# Reading a Minibinder's Interface with DNA-Deoxyinosine Glycosylase

The surface this binder covers is made largely of loops, with polar and charged side chains interspersed with a few hydrophobic ones. It belongs to the target, a DNA-deoxyinosine glycosylase from Bacillota. The binder is a helical miniprotein of 75 residues.

Target sequence: MYDTTSLQQFTALEPIVFENSTVLFLVSMPSVKSEEHKMYFGDPANHFWPVLGAIYNMPYASDEEKLAICQTHGIAIWSVVKSCLRHMSREDTMRDIVLNDINGFLQAHPSIQKIICVSHGAQRLLNESNFMENIPVEYVPSPSGADLDYESVDRLAPRYKEALENE

Starting binder sequence: NPLTPREQEWVRKMTEIRDNSKDAKTREYAQKFLDRFAKQRAMPPNDPKADSEYAILMEMFENILERYKKKDGIQ

Predicted structure:
Amino acid sequence: MYDTTSLQQFTALEPIVFENSTVLFLVSMPSVKSEEHKMYFGDPANHFWPVLGAIYNMPYASDEEKLAICQTHGIAIWSVVKSCLRHMSREDTMRDIVLNDINGFLQAHPSIQKIICVSHGAQRLLNESNFMENIPVEYVPSPSGADLDYESVDRLAPRYKEALENE
Amino acid sequence: NPLTPREQEWVRKMTEIRDNSKDAKTREYAQKFLDRFAKQRAMPPNDPKADSEYAILMEMFENILERYKKKDGIQ
């Protein structure tokens, strides 16, 4: 079989989190572009930040503006995978997977009362991670454009707003 | 370049969905997957845009498959 020489070590970004964070968005693992930009959902084509900007009527052009949205509205962002070997952003090539300690993170940040997974991969990995905290876990369509029912900010924003506001 | 086993399964399954789903939108999405995958394969091999497209295709596959199962009543 080919070509384990194309696998490279990836380590996930540090969490975005604030003392007032109430909601945790989880990705499975940041893409190569997010790693290059040093920011979650860092690909300019990704709709995550435009969706939050539309919901909260806030600018999102810079990393500082993105962090301001999160701080103002109590949003944390992290990944389920801590590190792995993989080929580029290809999740099916992941080997030597080490998971972040989500249970410990929630214990350290008790203001977080809800998890929102932004992909099937994130939800699957969370379910496999011995996640034991008793808080709601919700799913929203991927902001990447991969869900053809939800390709645009206009389609995504109501779903994200509902998940953010749902009690 | 030959398709990997995973990519062969992608093409096989999306062709099945395109040709057999009872839901017109699901058939349309399966064809969109196939067209987008063909475009991704035509990109330069180490282009980061090609990698981004591949990651999107992986998510599209799962979303279309889930839609197919729900709409067509398949386990």

All structures and mutation effects here are inferred from computer predictions of the interface, not measured. Each candidate is made from and compared with the parent, the best design so far.

## The binder's N-terminal end

Problem: What does R6Y, in binder helix 1, do to the complex?

Solution: The mutation is predicted to stabilize it, and this candidate becomes the parent. Both arginine and tyrosine rest against target Asp92, while binder Glu66 loses its hydrogen bond to target His120. These contacts do not explain the gain.

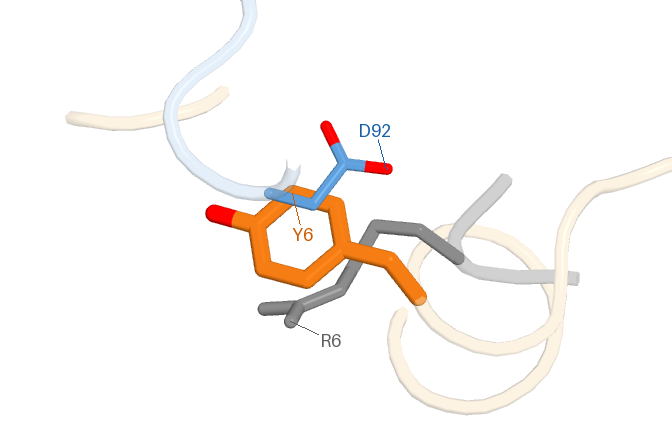
R6Y beside target Asp92, with the old side chain in gray, the new one in orange and the target in blue. These views use one predicted model apiece and draw its polar contacts as dashes; the discussion ignores those that don't recur across predictions.

Problem: How does N1Q, at the tip of the binder's opening loop, compare?

Solution: Predicted stability is essentially unchanged, so the parent stays. Neither amide side chain keeps a lasting hold on the target.

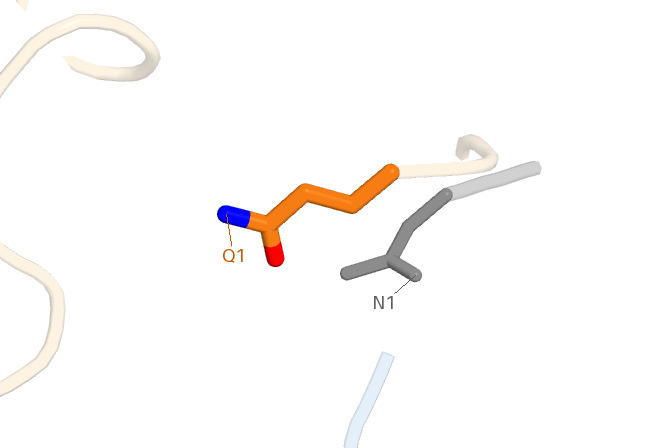
N1Q, with no target residue near enough to draw.

## Helix 3 and the binder's loops

Problem: S52R and Y54R place arginines in binder helix 3. What follows?

Solution: The pair is predicted to destabilize the complex and is dropped. The binder docks differently. Where its Ser52 only grazes target Lys33, Arg52 hydrogen-bonds to target His47 and the backbone of Pro44 and Asn46, and lies against Pro50. Binder Tyr54's packing on target Arg90 disappears. An arginine there might be repelled by Arg90, but neither mutation is tested alone.

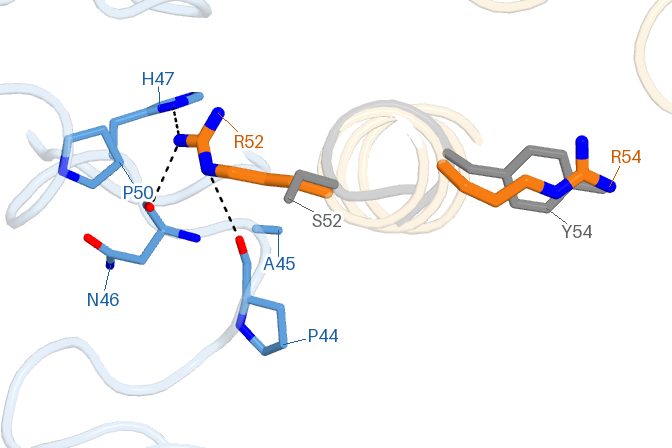
S52R and Y54R near target Pro44, Asn46, His47 and Pro50, with the old binder overlaid on the new pose.

Problem: What happens when N1Q joins E62Y and D66-forming E66D in helix 3?

Solution: Together they are predicted to stabilize the complex, and all three carry forward. Binder Tyr62 keeps the glutamate's packing on target His120 but gives up its salt bridge to target Arg124. Binder Asp66 hydrogen-bonds to His120, which Glu66 only leans on. Binder Glu59 also trades hydrogen bonds with target Ser142 and Ser144 for bonds with His120. Closer engagement of this histidine may explain the combined gain.

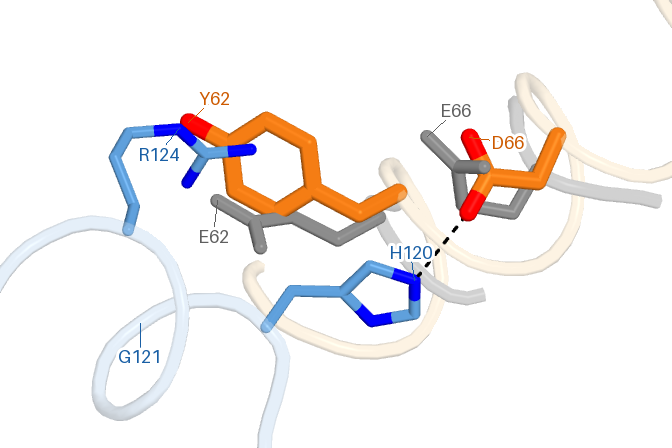
E62Y and E66D with target His120, Gly121 and Arg124.

Problem: How does the binder fare with N46F in a loop and I56Q in helix 3?

Solution: Strong destabilization is predicted, and the parent stands. In the parent, binder Asn46 skims target His87 and Met88, and Ile56 makes a hydrophobic contact with target Ala146. The candidate cannot be placed reliably, so its contacts and the mutation responsible are unknown.

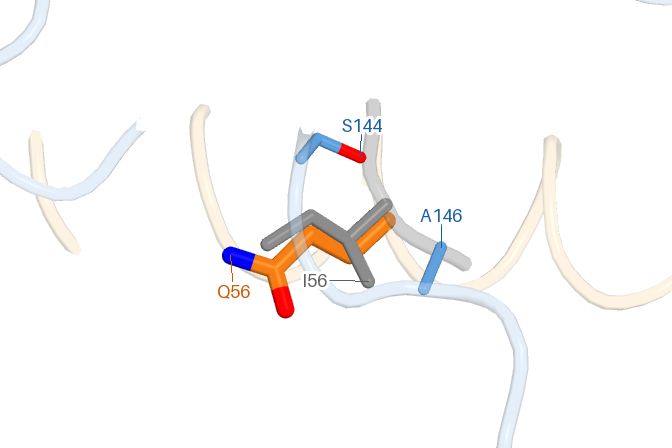
I56Q with target Ser144 and Ala146.

Problem: What is the effect of P2Y in the binder's opening loop?

Solution: It is predicted to destabilize the complex and is not kept. Either residue merely brushes target Met1. Farther away, binder Glu59 and Asp66 lose hydrogen bonds to target His120, and Glu59 leaves target Ser142. Removing a rigid proline may subtly change how the binder sits.

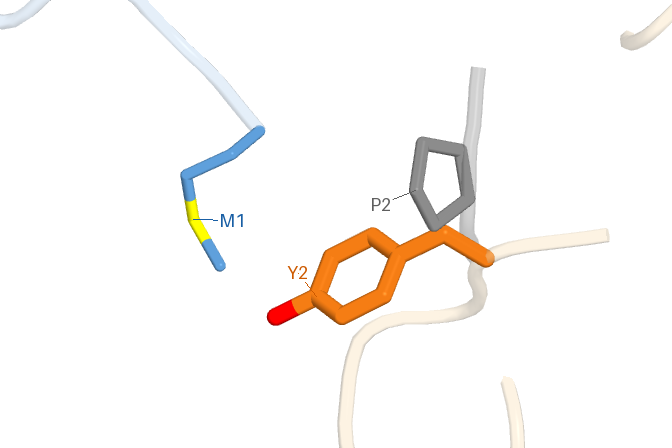
P2Y beside target Met1.

## Around target His120

Problem: Y62D puts an acid in this helix 3 position. How does the complex respond?

Solution: The prediction is a less stable complex, so Tyr62 stays. Binder Asp62 still meets target His120 and restores the salt bridge to target Arg124. Binder Glu59, however, returns to target Ser142 and Ser144, losing its bond to the His120 backbone, and binder Tyr54 loses a hydrogen bond to target Arg90. The arrangement supported by the ring seems worth more than the salt bridge.

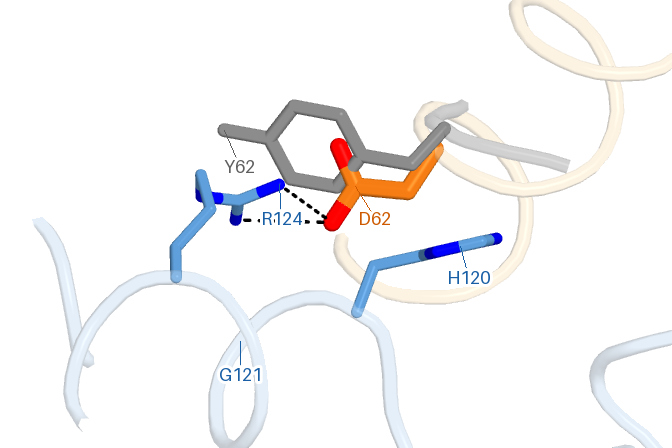
Y62D with target His120, Gly121 and Arg124.

Problem: What comes of combining D51S and E59L in helix 3?

Solution: This candidate is predicted to destabilize the complex severely and is discarded. In the parent, binder Asp51 hydrogen-bonds to target Ser89, and binder Glu59 to target His120 and Tyr139. Serine has less reach and leucine's side chain cannot hydrogen-bond, so both anchors may be lost. No dependable docked structure emerges to check this.

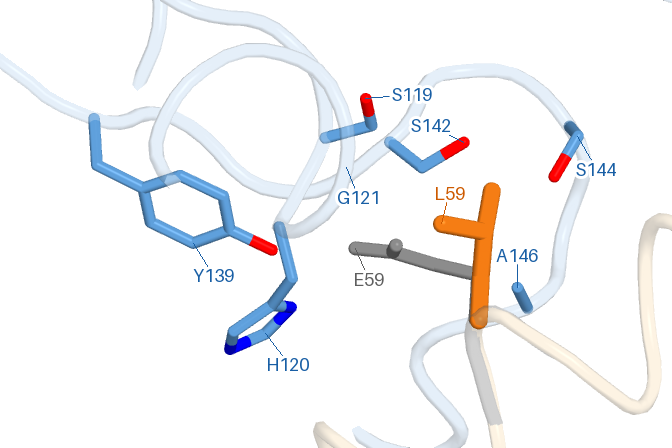
E59L overlaid on the parent's pose, near target Ser119, His120, Tyr139 and Ser142.

Problem: A candidate carries Q1M at the N-terminus, with N63M and D66E in helix 3. How does it compare?

Solution: The trio is predicted to destabilize the complex, leaving the parent in place. Binder Met63 still touches target Asp147 but lacks the asparagine's hydrogen bonds to target His120, Tyr139 and the Ala146 backbone. Binder Glu66 loses hold of His120, and binder Met1 gives up a faint contact with the target's first residue. The lost hydrogen bonds are a plausible cause, though the mutations are not separated.

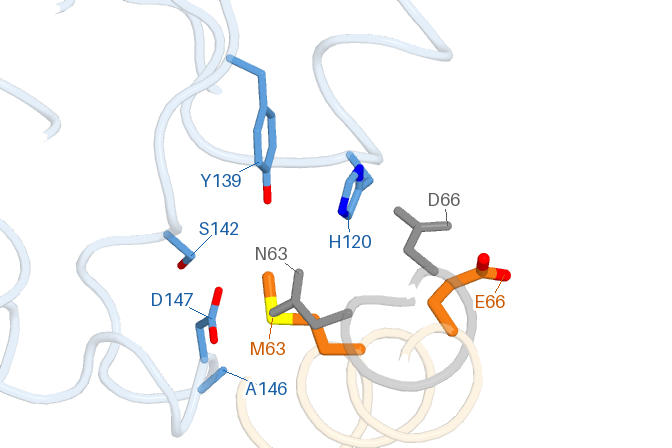
N63M and D66E with target His120, Tyr139, Ala146 and Asp147.

Problem: I56V and E59S shorten side chains in helix 3. What is the result?

Solution: A large loss of stability is predicted, and neither is retained. Binder Val56 preserves the contact with target Ala146. Ser59 scarcely reaches that alanine and lacks the glutamate's bonds to target His120 and Tyr139, while binder Asp66 also loses its bond to His120. This points toward position 59 without clearing the valine.

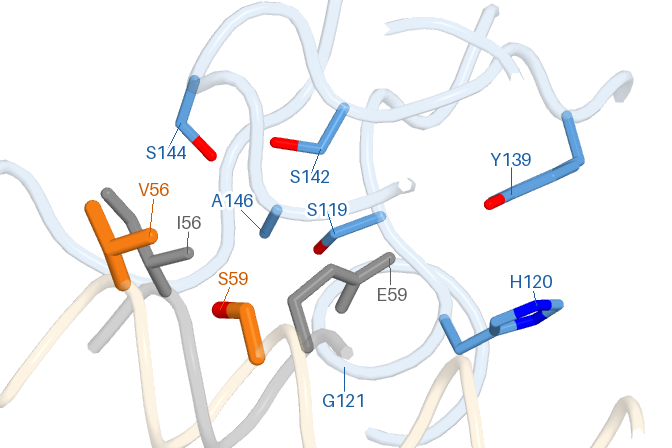
E59S and I56V with target Ser119, His120, Tyr139 and Ala146.

Problem: What does Y62M do in helix 3?

Solution: Methionine is predicted to destabilize the complex, so the parent keeps tyrosine. Binder Met62 hardly meets target His120, and binder Glu59 loses hydrogen bonds to the side chains of target His120 and Tyr139. A flat ring probably supports the histidine better than a flexible chain does.

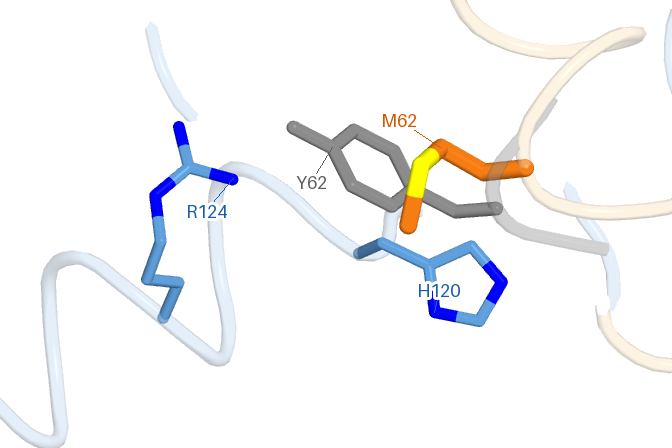
Y62M with target His120 and Arg124.

## Around target Ser89, Ala146 and Asp149

Problem: How does A55M, in helix 3, affect the complex?

Solution: It is predicted to stabilize the complex and enters the parent. Alanine makes no persistent contact, whereas binder Met55 reaches target Ser31 and Ser89. Filling this space apparently outweighs the hydrogen bonds lost between binder Tyr54 and target Arg90, and between binder Asn63 and the target's Ala146 backbone.

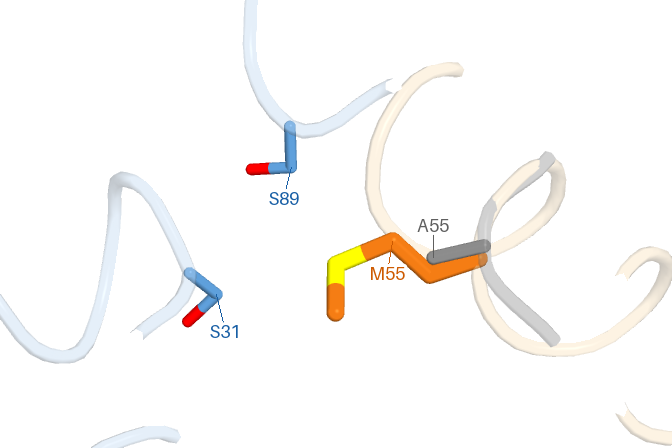
A55M with target Ser31 and Ser89.

Problem: What follows from N46R in a loop together with I56R in helix 3?

Solution: The complex is predicted to be greatly destabilized, and the candidate is set aside. Binder Asn46 lightly touches target Met88 in the parent, and Ile56 sits against target Ala146. A long, charged side chain may suit that alanine poorly, but the candidate's placement is too uncertain to tell.

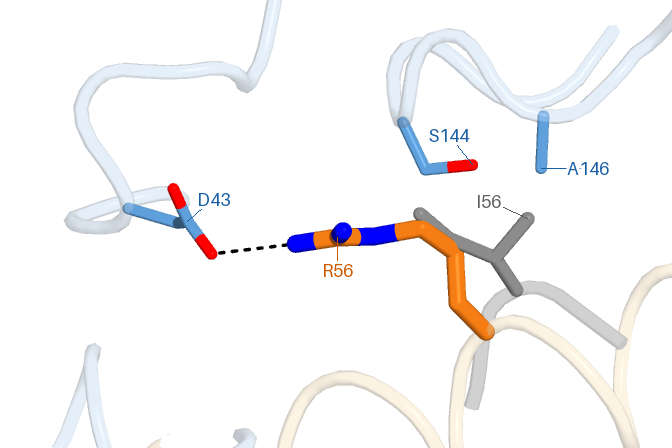
I56R with target Asp43, Ser144 and Ala146.

Problem: How do E16D in helix 1 and M55A in helix 3 fare together?

Solution: They are predicted to destabilize the complex, so the parent is unchanged. Neither acid at binder position 16 engages the target. Ala55 forfeits the packing on target Ser31 and Ser89, although binder Asn63 regains its bond to the target's Ala146 backbone. Given the result for A55M alone, losing methionine is the likely cause.

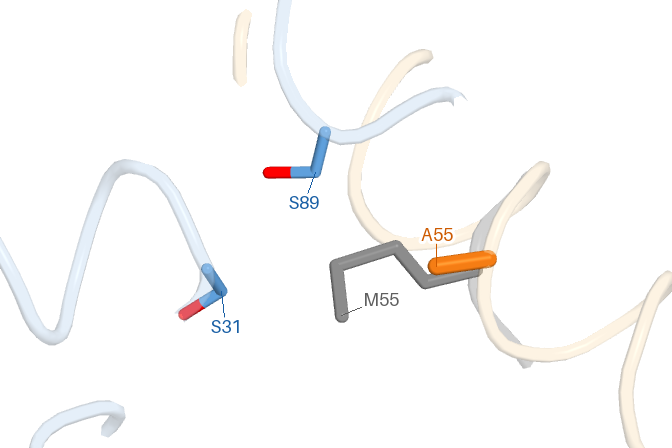
M55A with target Ser31 and Ser89.

Problem: Y29K in helix 2 comes with K49D in helix 3. What is their effect?

Solution: The prediction is a more stable complex, and both carry forward. Binder Lys29 keeps tyrosine's packing on target Leu148 and replaces its hydrogen bond to target Asp149 with a salt bridge. Binder Asp49 pairs with target Lys33, where Lys49 had no steady partner. Binder Ser52 and Tyr54 gain hydrogen bonds to target Lys33 and Asp92, respectively, although binder Met60 leaves target Ala146 and Leu148. Better charge matching probably helps, but each mutation's share is unknown.

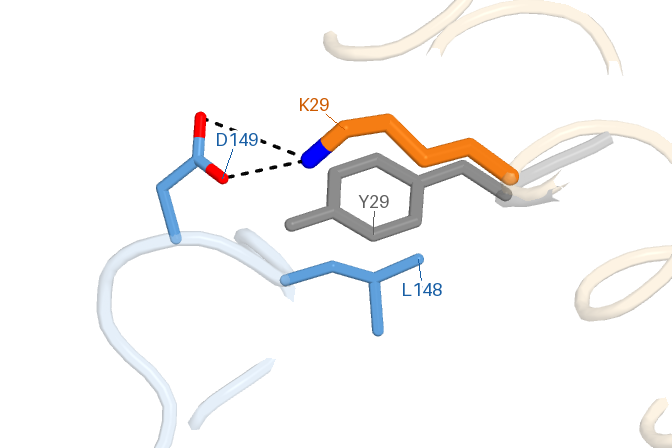
Y29K with target Leu148 and Asp149.

Problem: What does D51L do in helix 3?

Solution: Leucine is predicted to destabilize the complex sharply, and Asp51 stays. The aspartate's hydrogen bonds to the side chain and backbone of target Ser89 vanish. The binder shifts, with Leu51 against target Phe10, Arg86 and Met88, while binder Tyr6 leaves target Asp92 and Ser52 loses its bond to target Lys33. The new packing seems unable to replace a directional polar anchor.

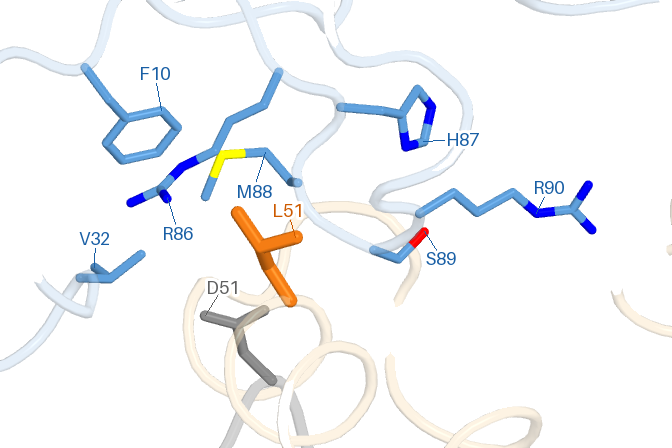
D51L with target Phe10, Arg86, Met88 and Ser89.

## The whole interface

The best design carries N1Q, R6Y, Y29K, K49D, A55M, E62Y and E66D. Its interface is modelled with confidence, and its complex is predicted to be far more stable than the starting one.

Final binder sequence: QPLTPYEQEWVRKMTEIRDNSKDAKTREKAQKFLDRFAKQRAMPPNDPDADSEYMILMEMFYNILDRYKKKDGIQ

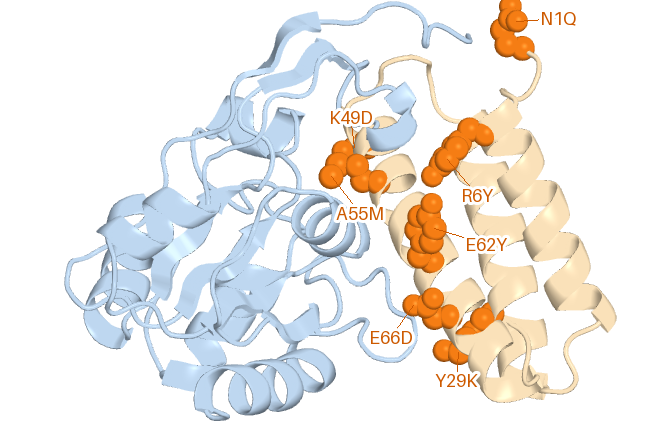
The final complex, with the target in pale blue, the binder in pale orange and side chains that differ from the start as orange spheres.

The predictions favor an interface carried by binder helix 3, with Asp51 hydrogen-bonding to target Ser89 and Glu59 to target His120 and Tyr139. The case for Asp51 is more direct, since Glu59 changes only alongside other residues. Around these acids, they favor methionine at binder position 55 to reach target Ser31 and Ser89, tyrosine at 62 against His120, and tyrosine at 6 beside target Asp92.

Combined mutations also support binder Tyr54 against target Arg90, short polar side chains at 63 and 66, and complementary charges, with binder Lys29 facing target Asp149 and binder Asp49 facing target Lys33.

The predictions disfavor removing the acids at binder positions 51 and 59, trading the ring at 62 for aspartate or methionine, and replacing Pro2 with tyrosine. They also disfavor paired arginines at 52 and 54, and long polar residues at 56 combined with bulky ones at 46.